Scientist: The target is a bacterial 3D domain-containing protein, possibly just one domain of it. What is the site like?

Colleague: It is mostly loops, with a little helix and strand, and it mixes many arginines and lysines with hydrophobic side chains. The structures and outcomes we discuss are computed, not measured, with each design judged at its predicted interface.

Scientist: Here is the target sequence: MSDPAIRSYGRWWRYLGMAAVALCLMSACAHYEKREMVVTAYSDDPISTNWRRGKILFWRAYVASGPNKGKRKRVGITSSGTRARRGTVAADTKYYPYGTVMIIPGYGTGVVEDIGSAIKGPNRLDVFFGTRKRALKWGRQRLRVKIKR

And here is the 66-residue minibinder that serves as the first baseline: DKEIERRIEFFVKNWEAEDLDQAREYLKQTEELLKIATNPEFIEKLEELRNIYLAQVEDYEEEEAQ

Modelled complex:
């Protein structure tokens, strides 16, 4: 009763195993779009994040230029309201909404949490570093970025 | 008070820590000052500075891991 029918099912186990591996491979390939992008870097410093300190109340930060010049600025807070940290990415949210996950060679995994006036189009990113010297060392690079759909 | 204000002035003028040890020290100092600060504007600034030095620590730690 159990022997001949069960032994013939052995070939079916091989097919099930191969199908599972194929499904895993197809799933992994479907998760990321690859795109060549220009990637620069920024930090919390006044030049990178467009702020200056107050003349009277020196601890206050103010927007240094543009339509909001002279208004109070919260240093270290992204346009989406998160804390800027290693892994924060500024992108054009028309193409990459907040929360978009990216793998950026030499930087690591990043999440779109910020914007910038110069960061426009589908092929331009700015990545956060906690120090200006690290951001300057990063420079401007043309990289193949992986974007999670 | 006056001592907290002086410390905030130091951090504003000396924005970036030189290395991981200094970044950790500055982070610790901001956390200790938050325990005793009562002026709302100083508390707000100290919270910003804590986050800034935390970001510097994270950056230095990532650099060492590479």
């Amino acid at each position: 009763m159990s022997d001949p029918a069960i032994r013939s099912y052995g070939r079916w186990w091989r097919y099930l195993g191969m199908a599972a591996v194929a499904l895993c491979l197809m799933s992994a390939c479907a998760h990321y779009e690859k795109r060549e992008m220009v990637v620069t870097a920024y930090s919390d410093d006044p030049i990178s994040t467009n702020w200056r300190r107050g003349k009277i109340l020196f601890w206050r930060a103010y927007v240094a230029s543009g339509p909001n010049k002279g208004k109070r600025k919260r240093v270290g807070i992204t346009s989406s309201g998160t804390r800027a940290r290693r892994g924060t990415v500024a992108a054009d949210t028309k193409y990459y909404p907040y929360g978009t996950v990216m793998i950026i060679p030499g930087y690591g995994t990043g999440v779109v949490e910020d914007i910038g006036s110069a960061i426009k189009g589908p092929n331009r990113l700015d990545v956060f570093f906690g120090t200006r010297k690290r951001a300057l060392k990063w420079g401007r690079q043309r990289l193949r970025v992986k974007i999670k759909r | 008070d006056k001592e907290i204000e002086r410390r905030i002035e130091f951090f504003v003028k000396n924005w970036e820590a030189e290395d991981l040890d200094q970044a950790r020290e500055y982070l610790k100092q901001t956390e200790e000052l938050l325990k005793i600060a009562t002026n709302p504007e100083f508390i707000e600034k100290l919270e910003e500075l804590r986050n800034i030095y935390l970001a510097q620590v994270e950056d230095y730690e990532e650099e060492e891991a590479q």

Every edit is on the binder. What happens with Glu44 to Asp and Glu58 to Phe, both in helix 3?

Colleague: That variant is less likely to bind, by the model. Glu44 only grazes target Arg72, whereas Asp44 forms salt bridges with target Arg72 and Arg74. Phe58 rests against target Arg85 but gives up the glutamate's salt bridge to target Arg83. The pose also shifts, so neither edit can be blamed alone.

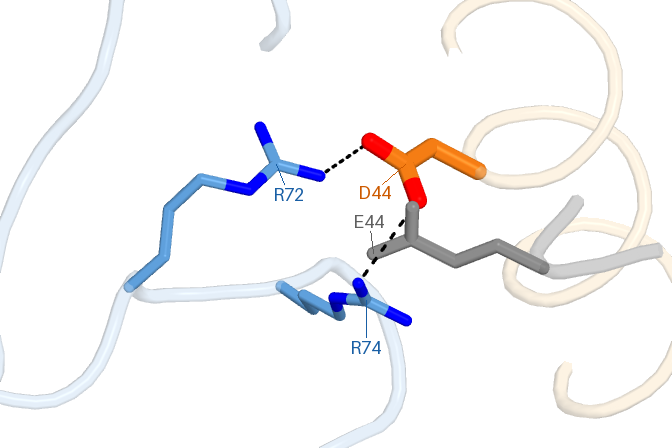
Glu44 to Asp beside target Arg72 and Arg74, with the old side chain gray, the new one orange and target residues blue. These views use one predicted model apiece and draw its polar contacts as dashes; some don't hold up in repeat predictions, and the text doesn't count them.

Scientist: What about Phe42 to His, in the same helix?

Colleague: The predicted chance of binding is about the same, so the baseline stays. Phe42 lies against target Trp59, while the more polar histidine finds no steady partner. That aromatic contact appears dispensable.

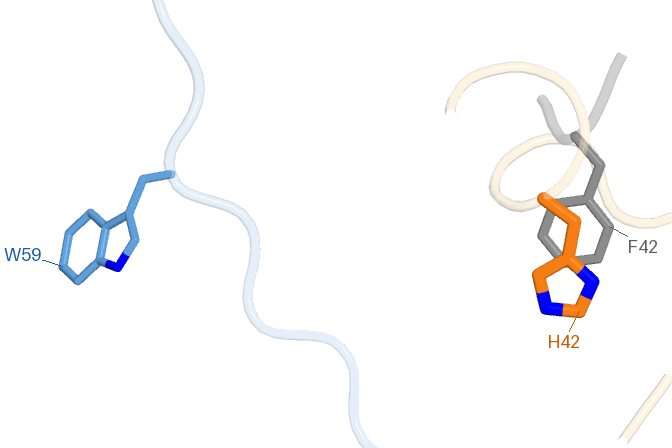
Phe42 to His, shown with target Trp59.

Scientist: And Glu48 to Ile with Gln56 to Asn?

Colleague: The model makes this far less likely to bind, and cannot place the binder with confidence. In the baseline, Glu48 brushes target Lys73, Arg74 and Val75, and Gln56 sits against target Thr131. Losing a negative charge beside basic residues could hurt, as could shortening residue 56, but there are no reliable new contacts to judge by.

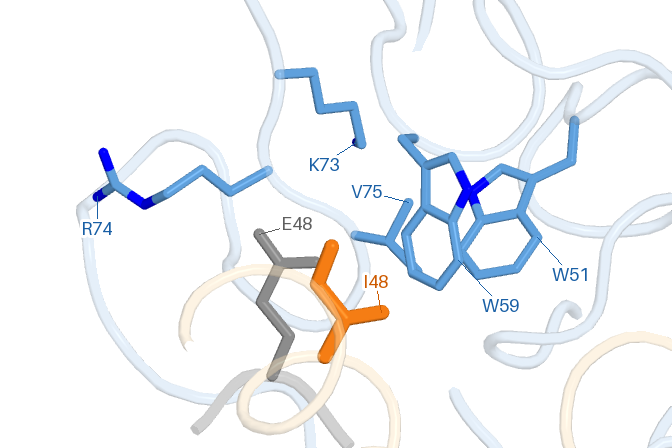
Glu48 to Ile near target Lys73, Arg74 and Val75.

Scientist: How does Glu44 to Trp fare alongside Leu54 to Trp?

Colleague: By the model it is more likely to bind, and it becomes the baseline. Trp44 lies against target Arg72 and Arg74, where the glutamate made only a glancing contact. Trp54 keeps the leucine's contact with target Arg83. Broad aromatic rings suit arginine's flat, charged end, which may explain the gain. The pose shifts too, and binder Glu41 gains a salt bridge to target Arg72, so the credit belongs to the pair.

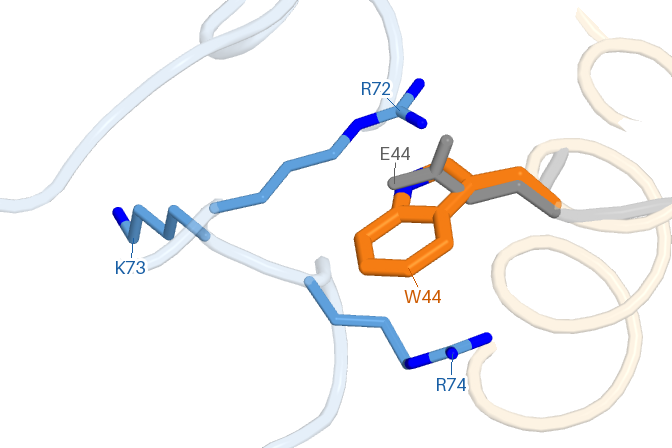
Glu44 to Trp with target Arg72, Lys73 and Arg74, the old binder laid onto the new pose.

Scientist: Suppose we take Trp44 to Glu and Glu48 to Lys.

Colleague: Binding becomes far less likely in the prediction. Glu44 forms a salt bridge with target Arg72, but the ring's packing is gone. Lys48 still touches target Val75, yet lacks the hydrogen bond Glu48 makes to its backbone. Binder Glu41 also loses its salt bridges to target Arg60 and Arg72. A positive charge may sit poorly by this basic loop, though the edits aren't separated.

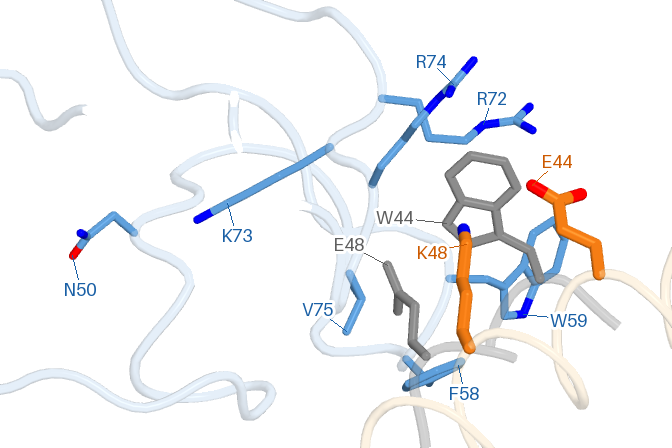
Glu48 to Lys and Trp44 to Glu, with target Arg72, Lys73, Arg74 and Val75.

Scientist: What does the model say of Glu41 to His with Glu48 to Pro?

Colleague: It finds the variant far less likely to bind. His41, in helix 3, has no lasting contact, so the salt bridges to target Arg60 and Arg72 disappear. Pro48 touches target Phe58 and Val75 without the hydrogen bond, and proline tends to disrupt a helix. The pose moves, leaving binder Arg50 near the like charge of target Arg83. Any of these could contribute.

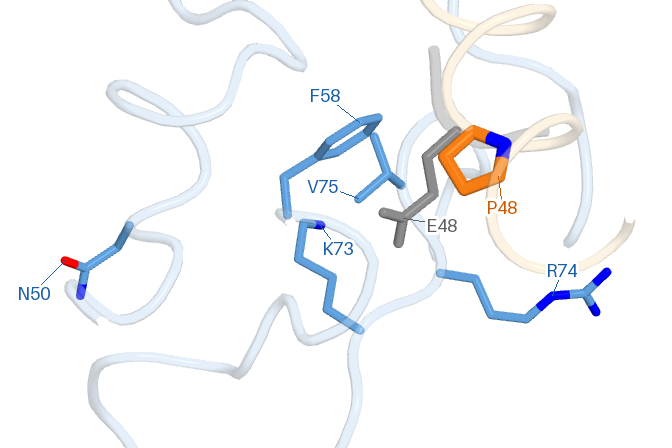
Glu48 to Pro, shown with target Phe58, Lys73, Arg74 and Val75.

Scientist: Then Glu47 to Asp and Glu63 to Gln, also in helix 3?

Colleague: This one is predicted to be less likely to bind. Asp47 keeps the packing and salt bridge with target Arg74, and Gln63 still lies against target Arg134. Elsewhere, binder Glu58 loses its salt bridge to target Arg83, while binder Trp54 reaches target Arg85. Shorter reach or less negative charge might matter, but the contacts give no clear explanation.

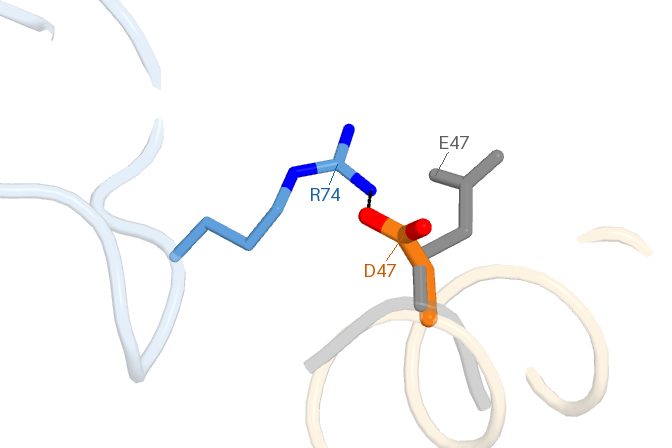
Glu47 to Asp beside target Arg74.

Scientist: What comes of Glu62 to Tyr, near that helix's end?

Colleague: The variant is more likely to bind, by the model, and is carried forward as the baseline. Tyrosine keeps the contact with target Arg86 and adds a hydrogen bond to the backbone of target Tyr107. A ring against arginine, tipped by a hydroxyl that reaches a strand, plausibly accounts for it. Binder Trp54 again meets target Arg85 and binder Glu58 again loses its salt bridge, so that loss need not be decisive.

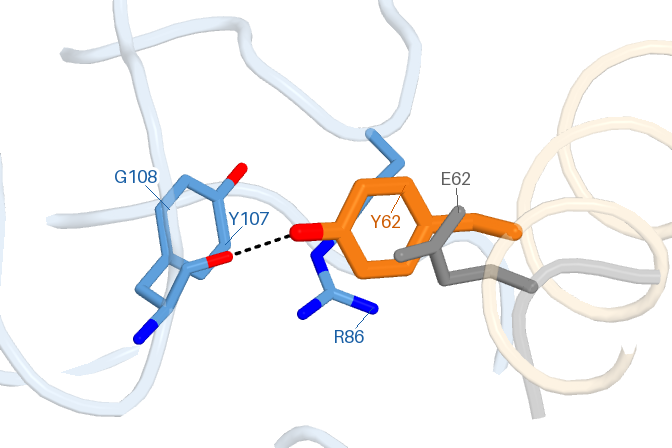
Glu62 to Tyr with target Arg86, Tyr107 and Gly108.

Scientist: How about Ile52 to Lys with Asp59 to Ser?

Colleague: It is far less likely to bind, by the model, and no dependable pose emerges. Both positions face the target from helix 3. Ile52 nestles against target Pro46 and Val75. Asp59 forms salt bridges with target Arg86 and Arg134, hydrogen bonds to target Thr131, and touches target Phe129 and Gly130. Serine cannot supply that charge, and lysine brings a charge to a hydrophobic patch, so either could be responsible.

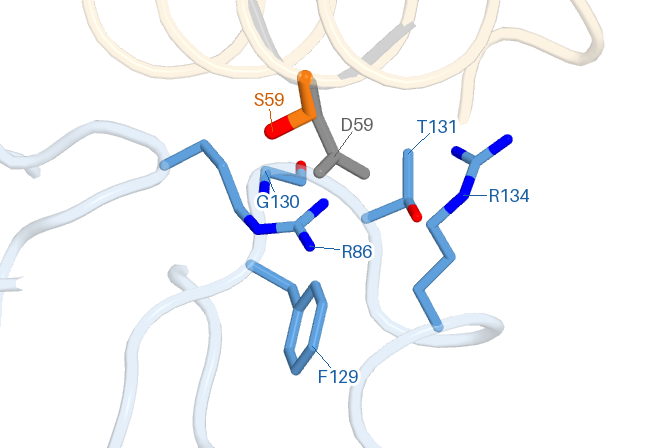
Asp59 to Ser with target Arg86, Thr131 and Arg134, the variant laid onto the earlier design's pose.

Scientist: And Glu16 to Tyr, in the loop after helix 1?

Colleague: The predicted likelihood of binding falls. Glu16 lies against target Thr131 and Arg132 and hydrogen bonds to the backbone of target Arg132 and Lys133. Tyr16 merely skims target Pro46, and binder Tyr60 loses its hold on target Lys133. A carboxylate is well suited to accepting hydrogen bonds from backbone amides at the start of a helix, a job the tyrosine apparently cannot take over.

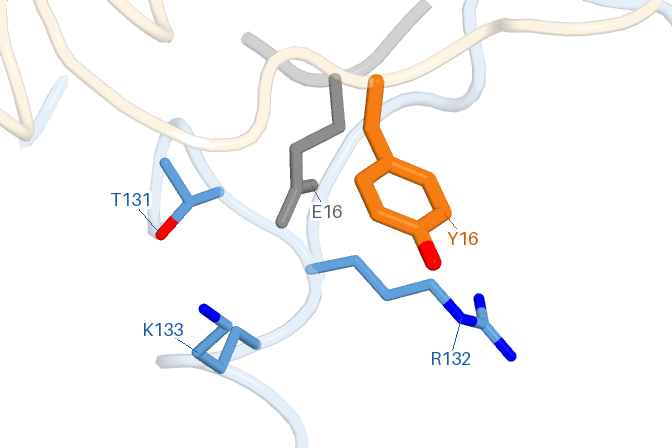
Glu16 to Tyr near target Thr131, Arg132 and Lys133.

Scientist: Back in helix 3, what of Ala55 to Thr with Glu63 to Asp?

Colleague: The model rates it far less likely to bind and offers no trustworthy placement. Ala55 sits against target Phe128, where a branched threonine may not fit. Glu63 in this baseline forms salt bridges with target Arg86 and Arg134, which a shorter aspartate might not reach. Both explanations are inferences.

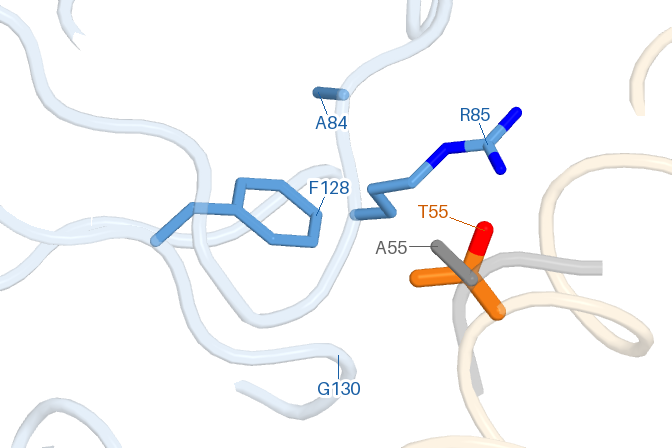
Ala55 to Thr with target Ala84, Arg85, Phe128 and Gly130.

Scientist: What does Glu9 to Lys do in helix 1?

Colleague: It leaves the modelled chance of binding essentially unchanged, and we keep the baseline. Lysine touches target Trp51, as glutamate does, and also reaches target Ile56. The contact probably relies on the carbon chain both residues have, rather than on charge.

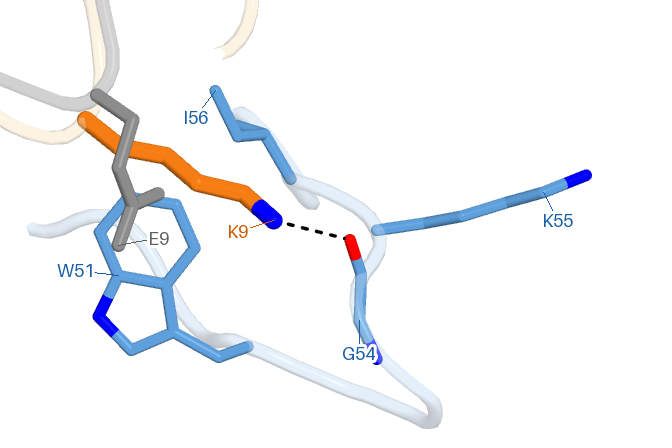
Glu9 to Lys beside target Trp51 and Ile56.

Scientist: And Glu9 to Lys combined with Glu48 to Arg?

Colleague: That variant is far less likely to bind, by the model. Arg48 touches target Trp59 and Val75, but the hydrogen bond to the Val75 backbone is lost, and Lys9 has no steady contact. Binder Trp44 and Glu47 both stop packing against target Arg74. Since Lys9 alone makes little difference, Arg48 is the likely cause, perhaps through the missing bond and repulsion from the basic loop.

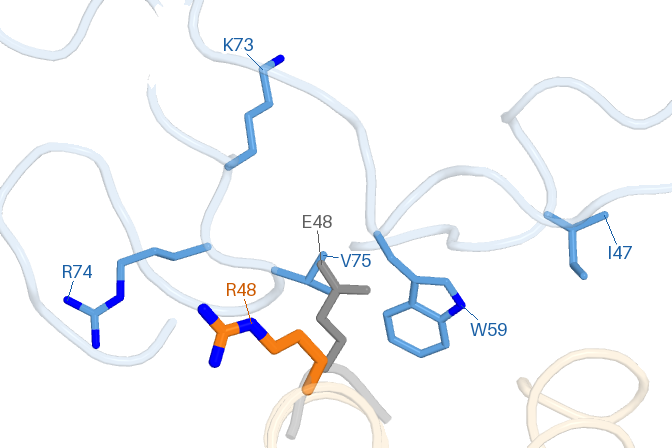
Glu48 to Arg with target Trp59, Lys73, Arg74 and Val75.

Scientist: What happens with Ile52 to His and Tyr60 to Asn?

Colleague: Binding is predicted to be about as likely as before, and the baseline stands. His52 trades packing on target Pro46 and Val75 for a hydrogen bond to target Asp44. Asn60 gives up the tyrosine's packing along target Thr131, Lys133 and Arg134 and its hydrogen bond to Lys133, but bonds to Arg134. The new polar contacts may offset the losses.

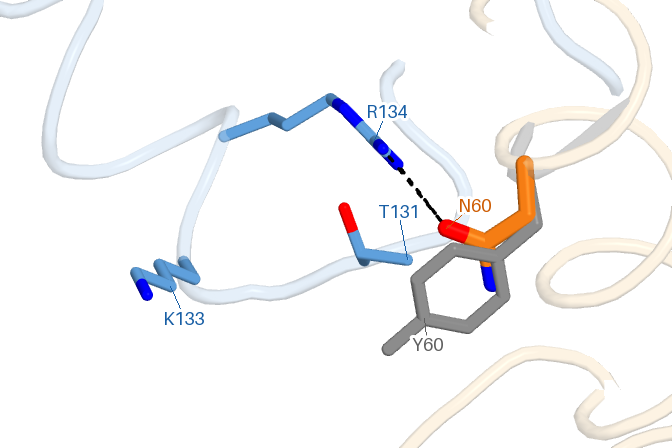
Tyr60 to Asn near target Thr131, Lys133 and Arg134.

Scientist: And Lys45 to Gln, in helix 3?

Colleague: The model sees no real change in the likelihood of binding, so it isn't kept. Lys45 hardly reaches target Pro46 and Ile47, whereas glutamine hydrogen bonds to the backbone of target Ile56 and rests on target Trp59. Why those added contacts bring no benefit is unclear.

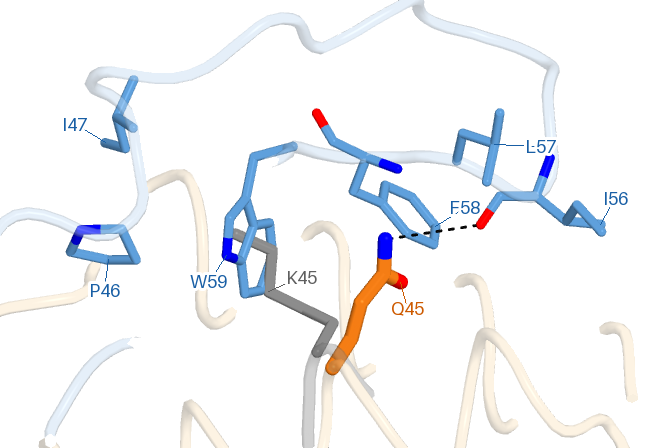
Lys45 to Gln with target Pro46, Ile47, Ile56 and Trp59.

Scientist: What about Trp15 to Tyr, in the loop, with Tyr53 to Phe in helix 3?

Colleague: The pair is more likely to bind, by the model, and becomes the baseline. Tyr15 keeps the contacts with target Asp45 and Pro46 but drops the one with target Arg132. Residue 53 has no steady target contact in either form. The contacts don't explain the gain, and neither edit is isolated.

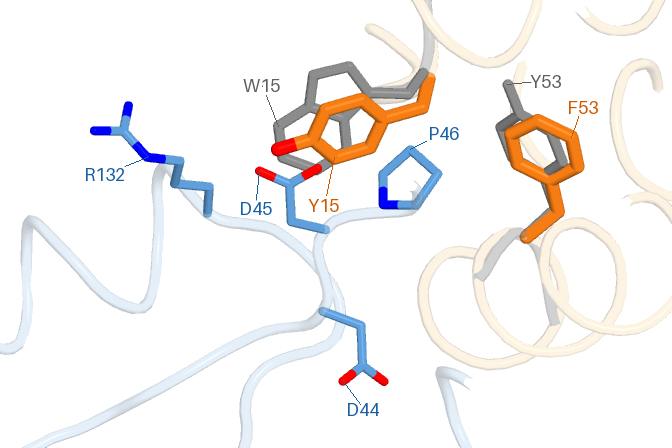
Trp15 to Tyr and Tyr53 to Phe, with target Asp45, Pro46 and Arg132.

Scientist: Which design is best overall?

Colleague: That last one, carrying Tyr15, Trp44, Phe53, Trp54 and Tyr62. The model makes it far more likely to bind than the start and is confident of its interface. Its sequence is: DKEIERRIEFFVKNYEAEDLDQAREYLKQTEELLKIATNPEFIWKLEELRNIFWAQVEDYEYEEAQ

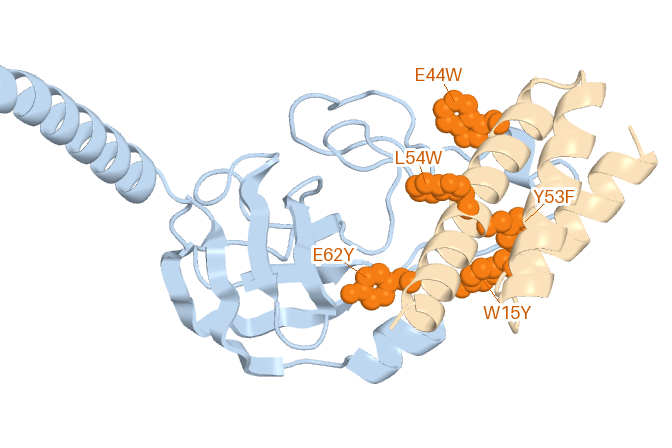
The final complex, with the target pale blue, the binder pale orange and side chains that differ from the start as orange spheres.

Scientist: So what does this target want from a binder?

Colleague: The predictions favor acids and aromatic rings along helix 3, facing the target's arginines. Binder Tyr62 has the most direct support, lying against target Arg86 and bonding to a strand's backbone. Binder Trp44 and Trp54 help as a pair, against target Arg72, Arg74, Arg83 and Arg85.

They also favor glutamate at binder positions 16 and 48, where it hydrogen bonds to target backbone. Binder Glu41, Glu47, Asp59 and Glu63 supply salt bridges, and small Ala55 fits against target Phe128, though these are only changed in pairs. Binder Tyr15 and Ile52 cover target Pro46, while positions 9, 42 and 45 tolerate the substitutions tried.

The predictions argue against positive charge at binder position 48 and tyrosine at 16 and, less certainly, against shortening or neutralizing the salt-bridging acids or enlarging Ala55.